Reading an antibody interface on a Rhabditida release factor domain protein

The target is a prokaryotic-type class I peptide chain release factors domain-containing protein from Rhabditida, or possibly one domain of it: MILKWAMFRRTFATPKQKLKGYKFPEVKKDDCEQKYISGWGPGGQKVNTAQNAVQLTHRPTGTVVKVHESRLLPKNIEIAFDRMKFVLDRQINGENCYEEQLKRLQQAKEVKANKKRDQARREKEVFKKELEEKNIEE

The starting binder is an antibody Fv: VH: QVQLVQSGAEVKKPGASVKVSCKAFGYTFTDHGMHWVRQAPGQGLEWVGWIRPNSGATNYAQKFQGRVTMTRDTSISTAYMELSRLRSDDTAVYYCARNKFKRRIPNAFDYWGQGTMVTVSS VL: DIQMTQSPSSVSASVGDRVTIACRASQSVRSYFNWYQQRPGKAPQLLIYAISNLQSGVPSRFSGSGSGTDFTLTINSLQPEDFATYYCQQGYDIPYTFGGGTKLEIK

A model of the two together, with the target as the first chain:
């Protein structure tokens, strides 16, 4: 019983769970230069002098990320470091990067789900036809 | 064993272009960045740029931006550097050099090609 | 650009001597600092990476030390095959830059 449950759980692992051991490039805060820049508010209005957008430069690779997605500087800094990790991963690993592997697993799961729905639809139609044939004979 | 084998010497006139090749042996080509470094006669070493073979992503030294293009063909484990609008001060030996680490940085160059002499003269 | 300044530009020494070559970066390069040896007519060869780690196949008479901006290559018990030009290199910021070189001549 316990062994069957554990095997059952493995077959239903989500795409993210299947990639649980993935190793991203290390991004050290001390290797990055942060530059705070003025952002533009919704509707193009001039933002005050607050510098809440961030340009992050990873010096050892020369990679630059700019983030202006939140009004809050600390949030944009957090997003910038996370985005840098993914940008470097794409540059280093190409088609084998985390995002591409995740995309393939999600697409495979969607294809399998569509197949199951299409099979159920066909089986329902076969059953309906068999019921109609039975009523005609009776 | 790791080995980098470069194309042969070239003589060019000012204004022309040159494309140098670097074929990699003895390691998984897409696992390591490839740098290009040049050395003018009797002078020191100057970094030109690098390419990450897996993605094709590049970084160039600013002085070469607009004149240099680095490419690769992963099917034959070969990197290329093309330098256009050549001048006499581009006369140098051009080396390809492998980045030692895939993900770690110190950006150390552990294996070098034998060098390709490019001479630019009128 | 980070300037790498080597001293001396040349040195003459005898077999068995201890030789020290200095390199100073114009700003901190943290641990992204390497040494190369180039023999006449040959490509450079990596000697030391990340300040003090010997590249595979490099004799233990070579050592590296330093931090941040000031770095030193030391050759203990100099051998005839150590006749070459030595370059420091930073891998911290693009463009990656080399020192001007130190030519080691054996007396």
């Amino acid at each position: 019983m316990i062994l069957k449950w554990a095997m059952f759980r493995r077959t239903f692992a989500t795409p993210k769970q299947k990639l649980k051991g993935y190793k991203f490039p290390e991004v050290k805060k001390d290797d990055c230069e942060q530059k705070y820049i003025s952002g533009w508010g919704p509707g193009g209005q001039k933002v005050n002098t607050a510098q809440n957008a961030v340009q992050l430069t990873h010096r050892p690779t020369g990679t630059v990320v700019k983030v202006h997605e939140s009004r809050l500087l600390p949030k944009n800094i957090e997003i910038a470091f996370d985005r840098m990790k993914f940008v470097l991963d794409r540059q280093i690993n190409g088609e084998n990067c985390y995002e591409e592997q995740l995309k393939r697993l999600q697409q495979a799961k969607e294809v399998k789900a569509n197949k199951k729905r299409d099979q159920a639809r066909r089986e329902k139609e076969v059953f309906k036809k068999e019921l109609e044939e039975k009523n005609i004979e009776e | 064993q790791v080995q980098l084998v470069q194309s042969g010497a070239e003589v060019k006139k000012p204004g022309a272009s040159v494309k140098v090749s670097c074929k990699a042996f003895g390691y998984t080509f897409t696992d390591h960045g490839m740098h290009w470094v040049r050395q003018a006669p009797g002078q020191g070493l100057e970094w030109v740029g690098w390419i990450r073979p897996n993605s094709g992503a590049t970084n160039y030294a600013q002085k070469f931006q607009g004149r240099v293009t680095m490419t690769r063909d992963t099917s034959i484990s070969t990197a290329y550097m093309e330098l256009s609008r050549l001048r006499s001060d581009d006369t140098a030996v051009y080396y390809c050099a492998r980045n030692k680490f895939k993900r770690r940085i110190p950006n150390a160059f552990d294996y070098w090609g034998q060098g390709t002499m490019v001479t630019v003269s009128s | 650009d980070i300037q790498m300044t080597q001293s001396p530009s040349s040195v003459s020494a005898s077999v068995g001597d201890r030789v020290t070559i200095a390199c100073r970066a114009s700003q901190s390069v943290r641990s992204y600092f390497n040494w190369y040896q180039q023999r006449p007519g040959k490509a450079p060869q990596l000697l030391i990476y990340a300040i003090s780690n010997l590249q595979s196949g490099v004799p233990s008479r070579f050592s590296g030390s330093g931090s941040g901006t000031d770095f030193t290559l030391t050759i203990n018990s100099l051998q005839p095959e150590d006749f070459a030009t030595y370059y420091c290199q930073q891998g911290y910021d693009i463009p990656y830059t080399f020192g001007g070189g130190t030519k080691l001549e054996i007396k």

The site centers on target residues His58 to Gly62 and a helical stretch from Leu88 to Asn93, together with a loop around Pro25 and the acidic pair Asp30 and Asp31. Binder residues are marked VH or VL, and unmarked residues belong to the target. Numbering is sequential along each chain. All structures and outcomes here are computed rather than measured, so real binding may differ. Each trial is compared with the template, the best design up to that point.

What does VH N54G do in CDR-H2? It is predicted to be damaging. VH Asn54 rests against Asn93 and hydrogen bonds to the backbone of Ile92 and Asn93. Glycine has no amide to offer, which probably explains why the variant cannot be placed reliably. The starting design remains the template.

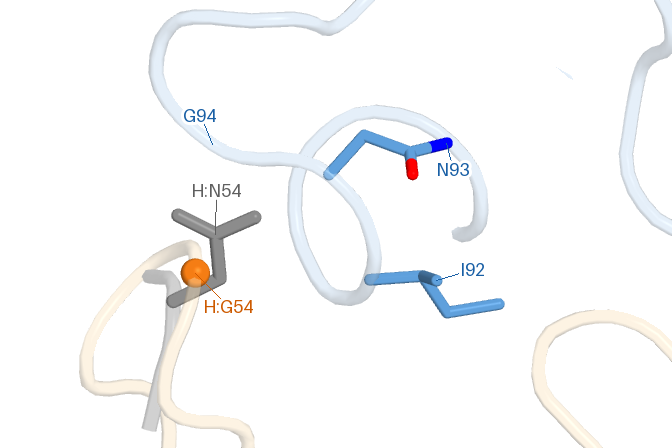
VH N54G is shown with the old side chain in gray, the new residue in orange and target Ile92, Asn93 and Gly94 in blue. In every panel, a dashed line is a polar contact in that particular model; the text follows the consensus of the predictions, so the two can differ.

How does VL R30N fare in CDR-L1? Computed binding goes down sharply. VL Arg30 lies against Asp30 and forms a salt bridge with Asp31, whereas the variant has no dependable pose. A shorter, neutral side chain seems a poor partner for this acidic patch, and the arginine stays.

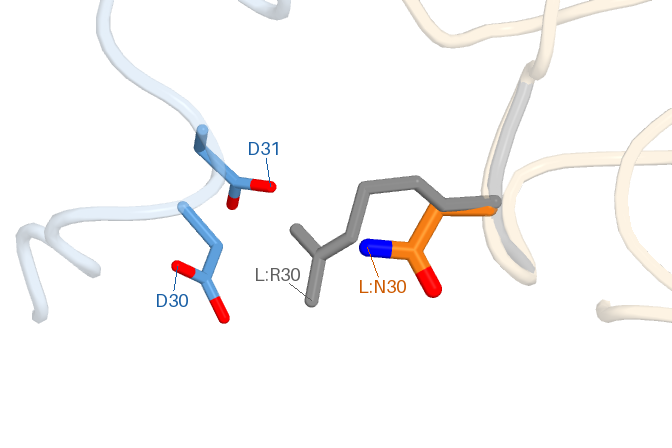
VL R30N is overlaid on the template's pose beside target Asp30 and Asp31.

What follows from VH N59Q in CDR-H2? It scores far below the template and is dropped. VH Asn59 only grazes Thr61 and Gly62, and the variant's placement is uncertain, so the contacts do not explain so large a loss. There may be no room for the longer amide.

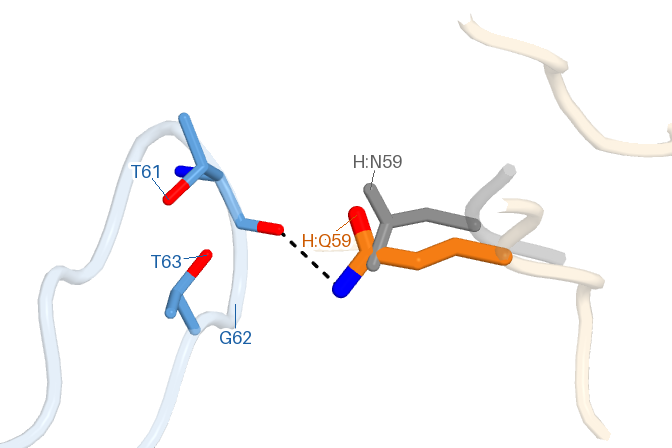
VH N59Q appears with target Thr61, Gly62 and Thr63.

What is the effect of VL Y92A in CDR-L3? The mutation is computed to be favorable and enters the template. VL Tyr92 presses against Arg59 and Pro60, which alanine hardly reaches. Meanwhile VL Ile94 gains contact with Thr61, although VL Arg30 comes near the similarly charged Arg59. Removing the ring may let the loop settle better against the target.

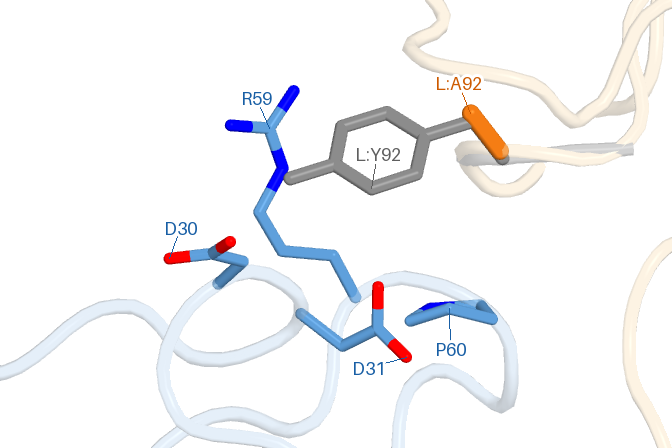
VL Y92A is shown among target Asp30, Asp31, Arg59 and Pro60.

How does this template respond to VH I105F in CDR-H3? The change is predicted to be severely damaging and is set aside. VH Ile105 sits against Pro60, but with phenylalanine no convincing complex emerges. The loop, with its present sequence, may be unable to position the larger ring.

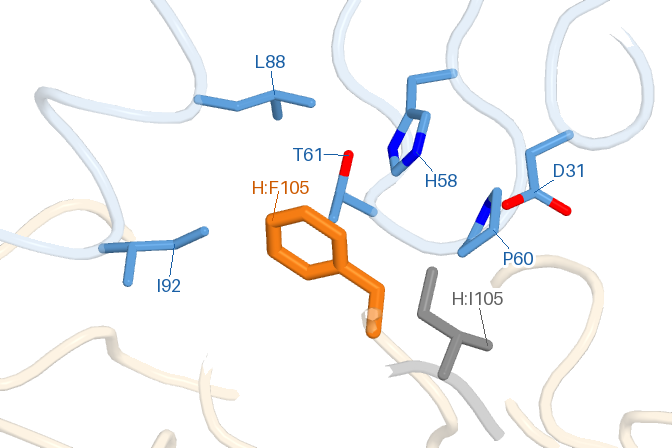
VH I105F is drawn with target His58, Pro60, Thr61, Leu88 and Ile92.

What about VL I94V in CDR-L3? Computed binding goes up, and valine is carried forward. VL Ile94 contacts Thr61, while VL Val94 meets both Thr61 and Gly62 and adds a backbone-to-backbone hydrogen bond with Arg59. The smaller side chain plausibly lets the main chains draw closer.

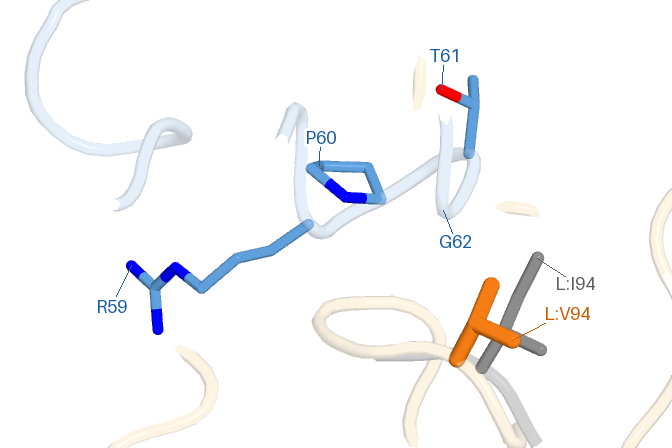
VL I94V lies alongside target Arg59 to Gly62.

What happens when VH N59H/R103D/I105S is combined with VL D93W? The set is predicted to be tolerated, scoring about level with the template, which is retained. VH His59 trades a hydrogen bond to the Thr61 backbone for contact with Gly62. VH Asp103 touches Ile92 as the arginine does, and VH Ser105 only brushes Pro60. VL Trp93 still leans on Arg59 but gives up the salt bridge.

Elsewhere, VH Asn107 loses its hydrogen bond to the Pro60 backbone. VL Arg30 loses its packing against Asp31 and has Lys28 as a like-charged neighbor in place of Arg59. Gains and losses may cancel, but this trial cannot separate them.

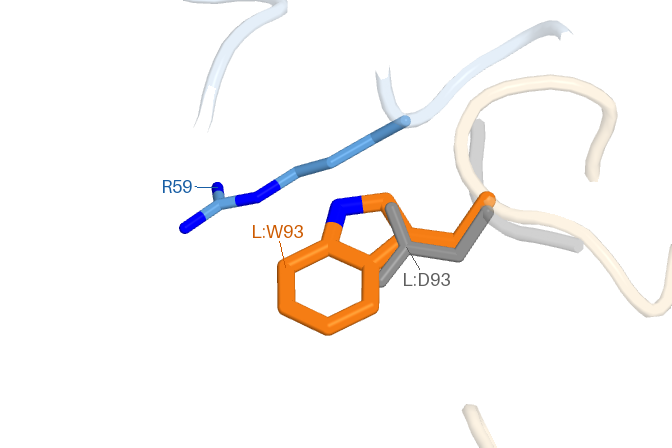
VL D93W is shown next to target Arg59.

How does VH I105F fare now that VL Val94 is present? It again scores far below the template and is not kept. The contact of VH Ile105 with Pro60 gives way to an unresolved binding mode, so the valine evidently does not help accommodate the ring.

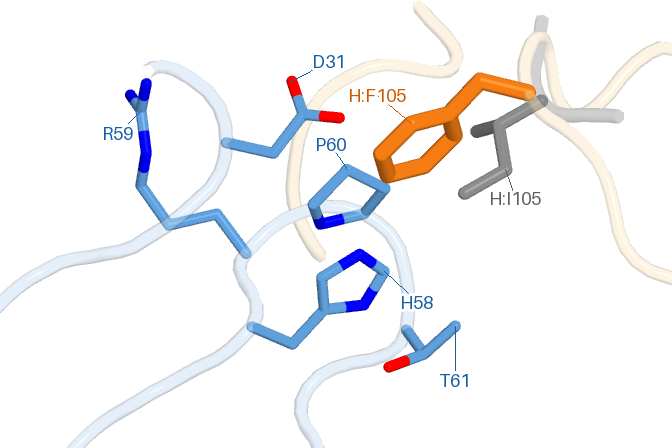
VH I105F is superimposed on the template's pose near target Asp31 and His58 to Thr61.

What does VH K102G do in CDR-H3? It is computed to be strongly unfavorable, leaving the template unchanged. VH Lys102 lies along Ile92 and hydrogen bonds to Asn93, uses that suit its hydrocarbon stem and polar tip. The glycine variant has no reliable pose, perhaps because nothing replaces those contacts.

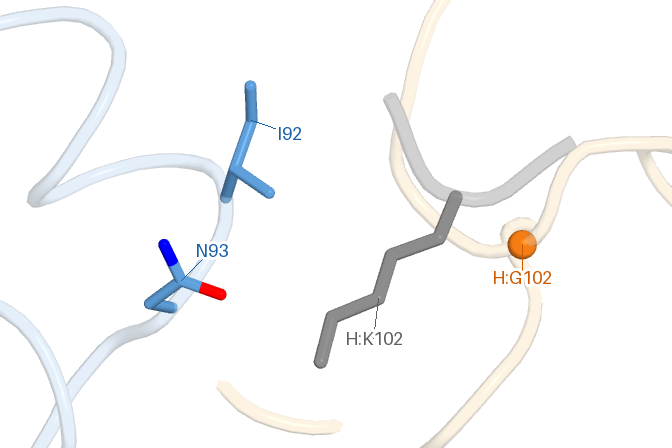
VH K102G appears beside target Ile92 and Asn93.

What comes of VL A92W? Computed binding goes down steeply, and alanine stays. VL Ala92 makes only glancing contact with Arg59 and Pro60, and the tryptophan variant cannot be positioned with confidence. Crowding is a reasonable inference, consistent with alanine also scoring above tyrosine.

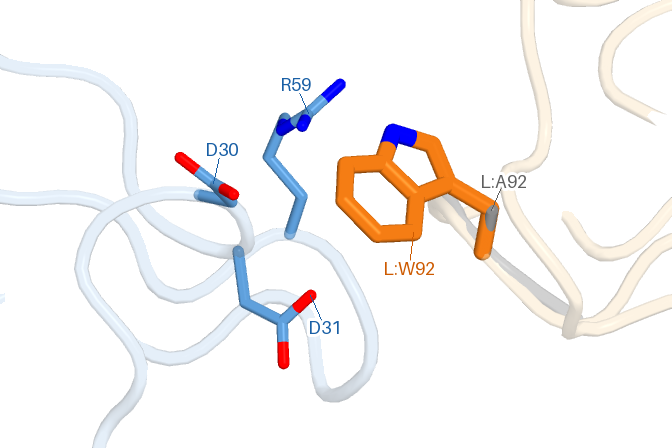
VL A92W is laid onto the template's pose with target Asp30, Asp31 and Arg59.

And what of VL A92V? This too is predicted to be very damaging and is discarded. The light touch of alanine on Arg59 and Pro60 is replaced by an uncertain pose. Size alone is not the explanation, since the larger tyrosine fits in the starting complex. Valine's branching next to the backbone may disturb the loop.

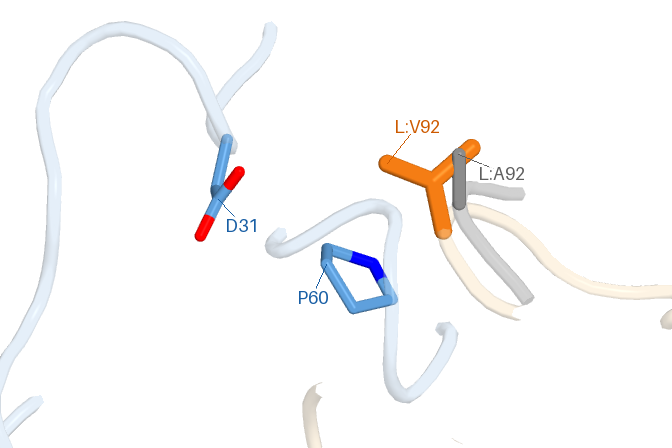
VL A92V is overlaid on the template's pose near target Asp31 and Pro60.

How does VH W50Y fare in CDR-H2? It scores far below the template, so tryptophan remains. VH Trp50 rests on Thr61, and no trustworthy arrangement is found with tyrosine. The broad indole may provide a surface that the smaller phenol cannot match.

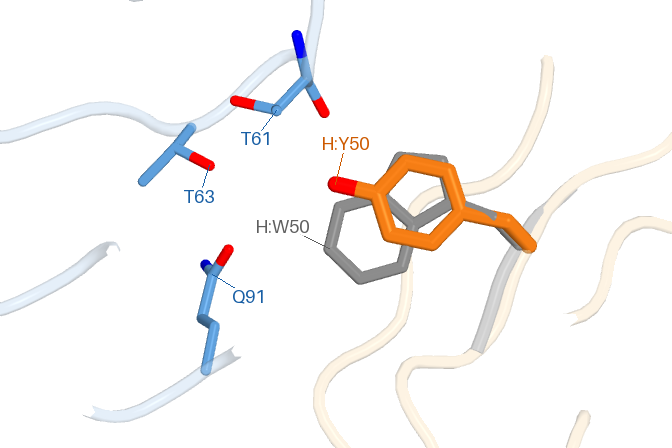
VH W50Y is placed on the template's pose with target Thr61, Thr63 and Gln91.

What results from VH K102G/I105F/P106D together with VL V94I? The combination is predicted to be advantageous and becomes the template. Where VH Ile105 meets Pro60, VH Phe105 nestles among Pro25, His58, Thr61, Leu88 and Ile92, a largely nonpolar setting suited to an aromatic ring. VH Gly102 gives up the hydrogen bond to Asn93 and scarcely reaches Ile92. Neither proline nor aspartate at VH 106 has a steady target contact.

VL Ile94 keeps Thr61 but loses Gly62 and the backbone bond to Arg59. VH Arg103 gains a hydrogen bond to the Lys23 backbone, while packing is lost between VH Ala57 and Gln91 and between VL Arg30 and Asp31. Since VH K102G and VH I105F are each unfavorable alone, the mutations appear to depend on one another. Adding glycine and removing proline may reshape CDR-H3 so that the ring can fit.

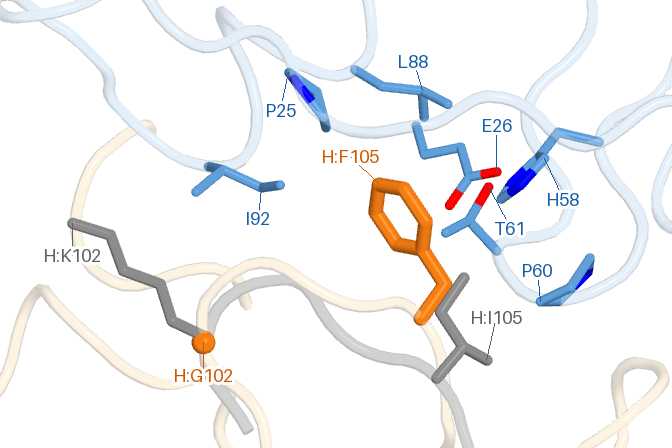
VH K102G/I105F is shown with target Pro25, His58, Pro60, Thr61, Leu88 and Ile92.

What does VH F105I do in this loop? Computed binding goes down, and phenylalanine is kept. VH Ile105 touches His58, Pro60 and Thr61 but misses Pro25, Leu88 and Ile92. New contacts of VH Arg52 with Ile92 and VH Ala57 with Gln91 apparently do not compensate. This single reversal isolates a contribution from the ring in the altered loop.

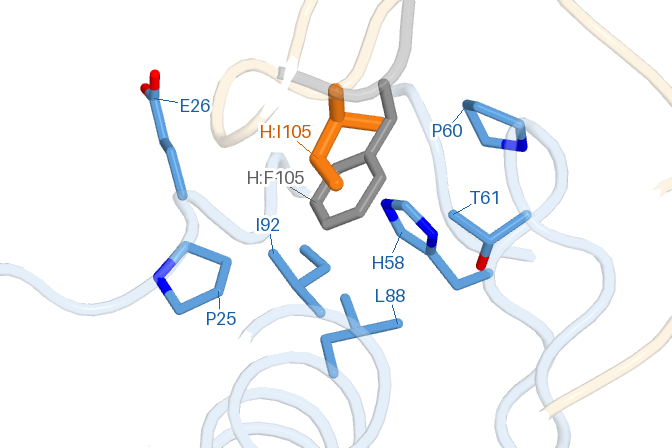
VH F105I is drawn among target Pro25, His58, Pro60, Thr61, Leu88 and Ile92.

What is the effect of VH G33A in CDR-H1? It is predicted to be neutral, and the template stands. Neither residue has a lasting contact with the target, which may be why the added methyl matters little. VH Arg52 gains contact with Ile92 without evident benefit.

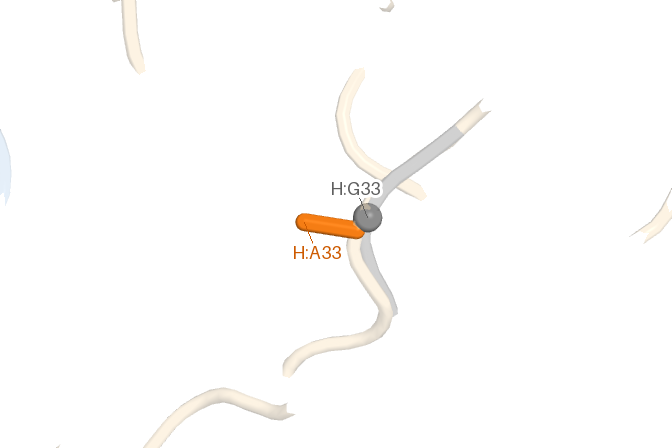
VH G33A is shown with no target residue close enough to draw.

How does VH R103Y fare in CDR-H3? It is computed to be highly unfavorable and is not adopted. VH Arg103 hydrogen bonds to Asn93 and the Lys23 backbone, whereas tyrosine simply leans on Ile92. Packing also disappears between VH Ser55 and Gln91, VH Phe105 and Pro25, and VL Tyr32 and Pro60. Arginine's long reach seems to brace this version of the loop. That role probably depends on context, since aspartate here is tolerated within the earlier combination.

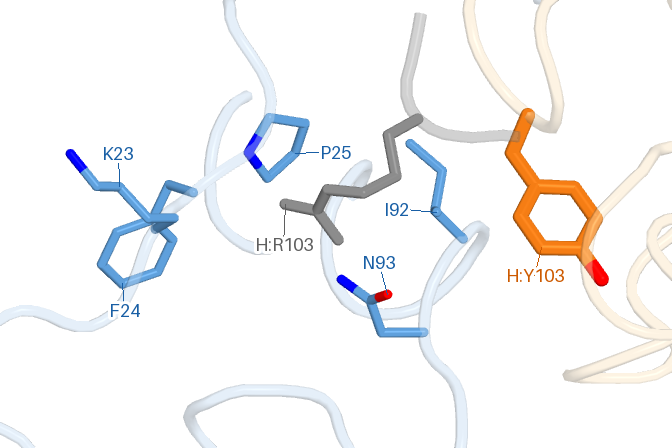
VH R103Y appears with target Lys23, Phe24, Pro25, Ile92 and Asn93.

The best design of the series carries VH K102G/I105F/P106D and VL Y92A, scores far above the start and has a confidently predicted interface: VH: QVQLVQSGAEVKKPGASVKVSCKAFGYTFTDHGMHWVRQAPGQGLEWVGWIRPNSGATNYAQKFQGRVTMTRDTSISTAYMELSRLRSDDTAVYYCARNKFGRRFDNAFDYWGQGTMVTVSS VL: DIQMTQSPSSVSASVGDRVTIACRASQSVRSYFNWYQQRPGKAPQLLIYAISNLQSGVPSRFSGSGSGTDFTLTINSLQPEDFATYYCQQGADIPYTFGGGTKLEIK

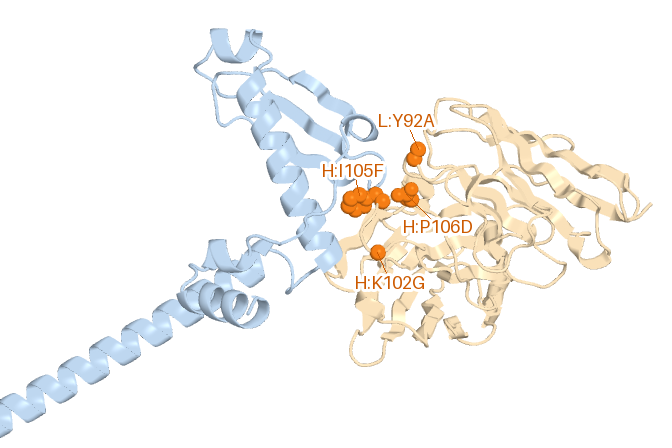
The whole final complex is shown with the target in pale blue, the binder in pale orange and side chains that differ from the start as orange spheres.

Against this target, the predictions favor phenylalanine at VH 105, reaching Pro25, His58, Thr61, Leu88 and Ile92, provided it comes in the loop containing VH Gly102 and VH Asp106. In that loop they also favor arginine at VH 103, linking Lys23 and Asn93.

Around this center, the modelled interface relies on polar side chains that bond to the target's backbone: VH Asn54 and VH Ser55 at Gln91 to Asn93, VH Asn59 at Thr61, and VH Asn107 and VL Tyr96 at Pro60. VH Trp50 and a branched aliphatic residue at VL 94 cover Thr61. VL Arg30 and VL Tyr32 engage Asp31, and VL Asp93 pairs with Arg59, though that salt bridge may be replaceable.

The predictions favor alanine at VL 92 over aromatic residues or valine. They argue against glycine at VH 54, glutamine at VH 59, tyrosine at VH 50 or VH 103, asparagine at VL 30, and introducing either VH K102G or VH I105F on its own.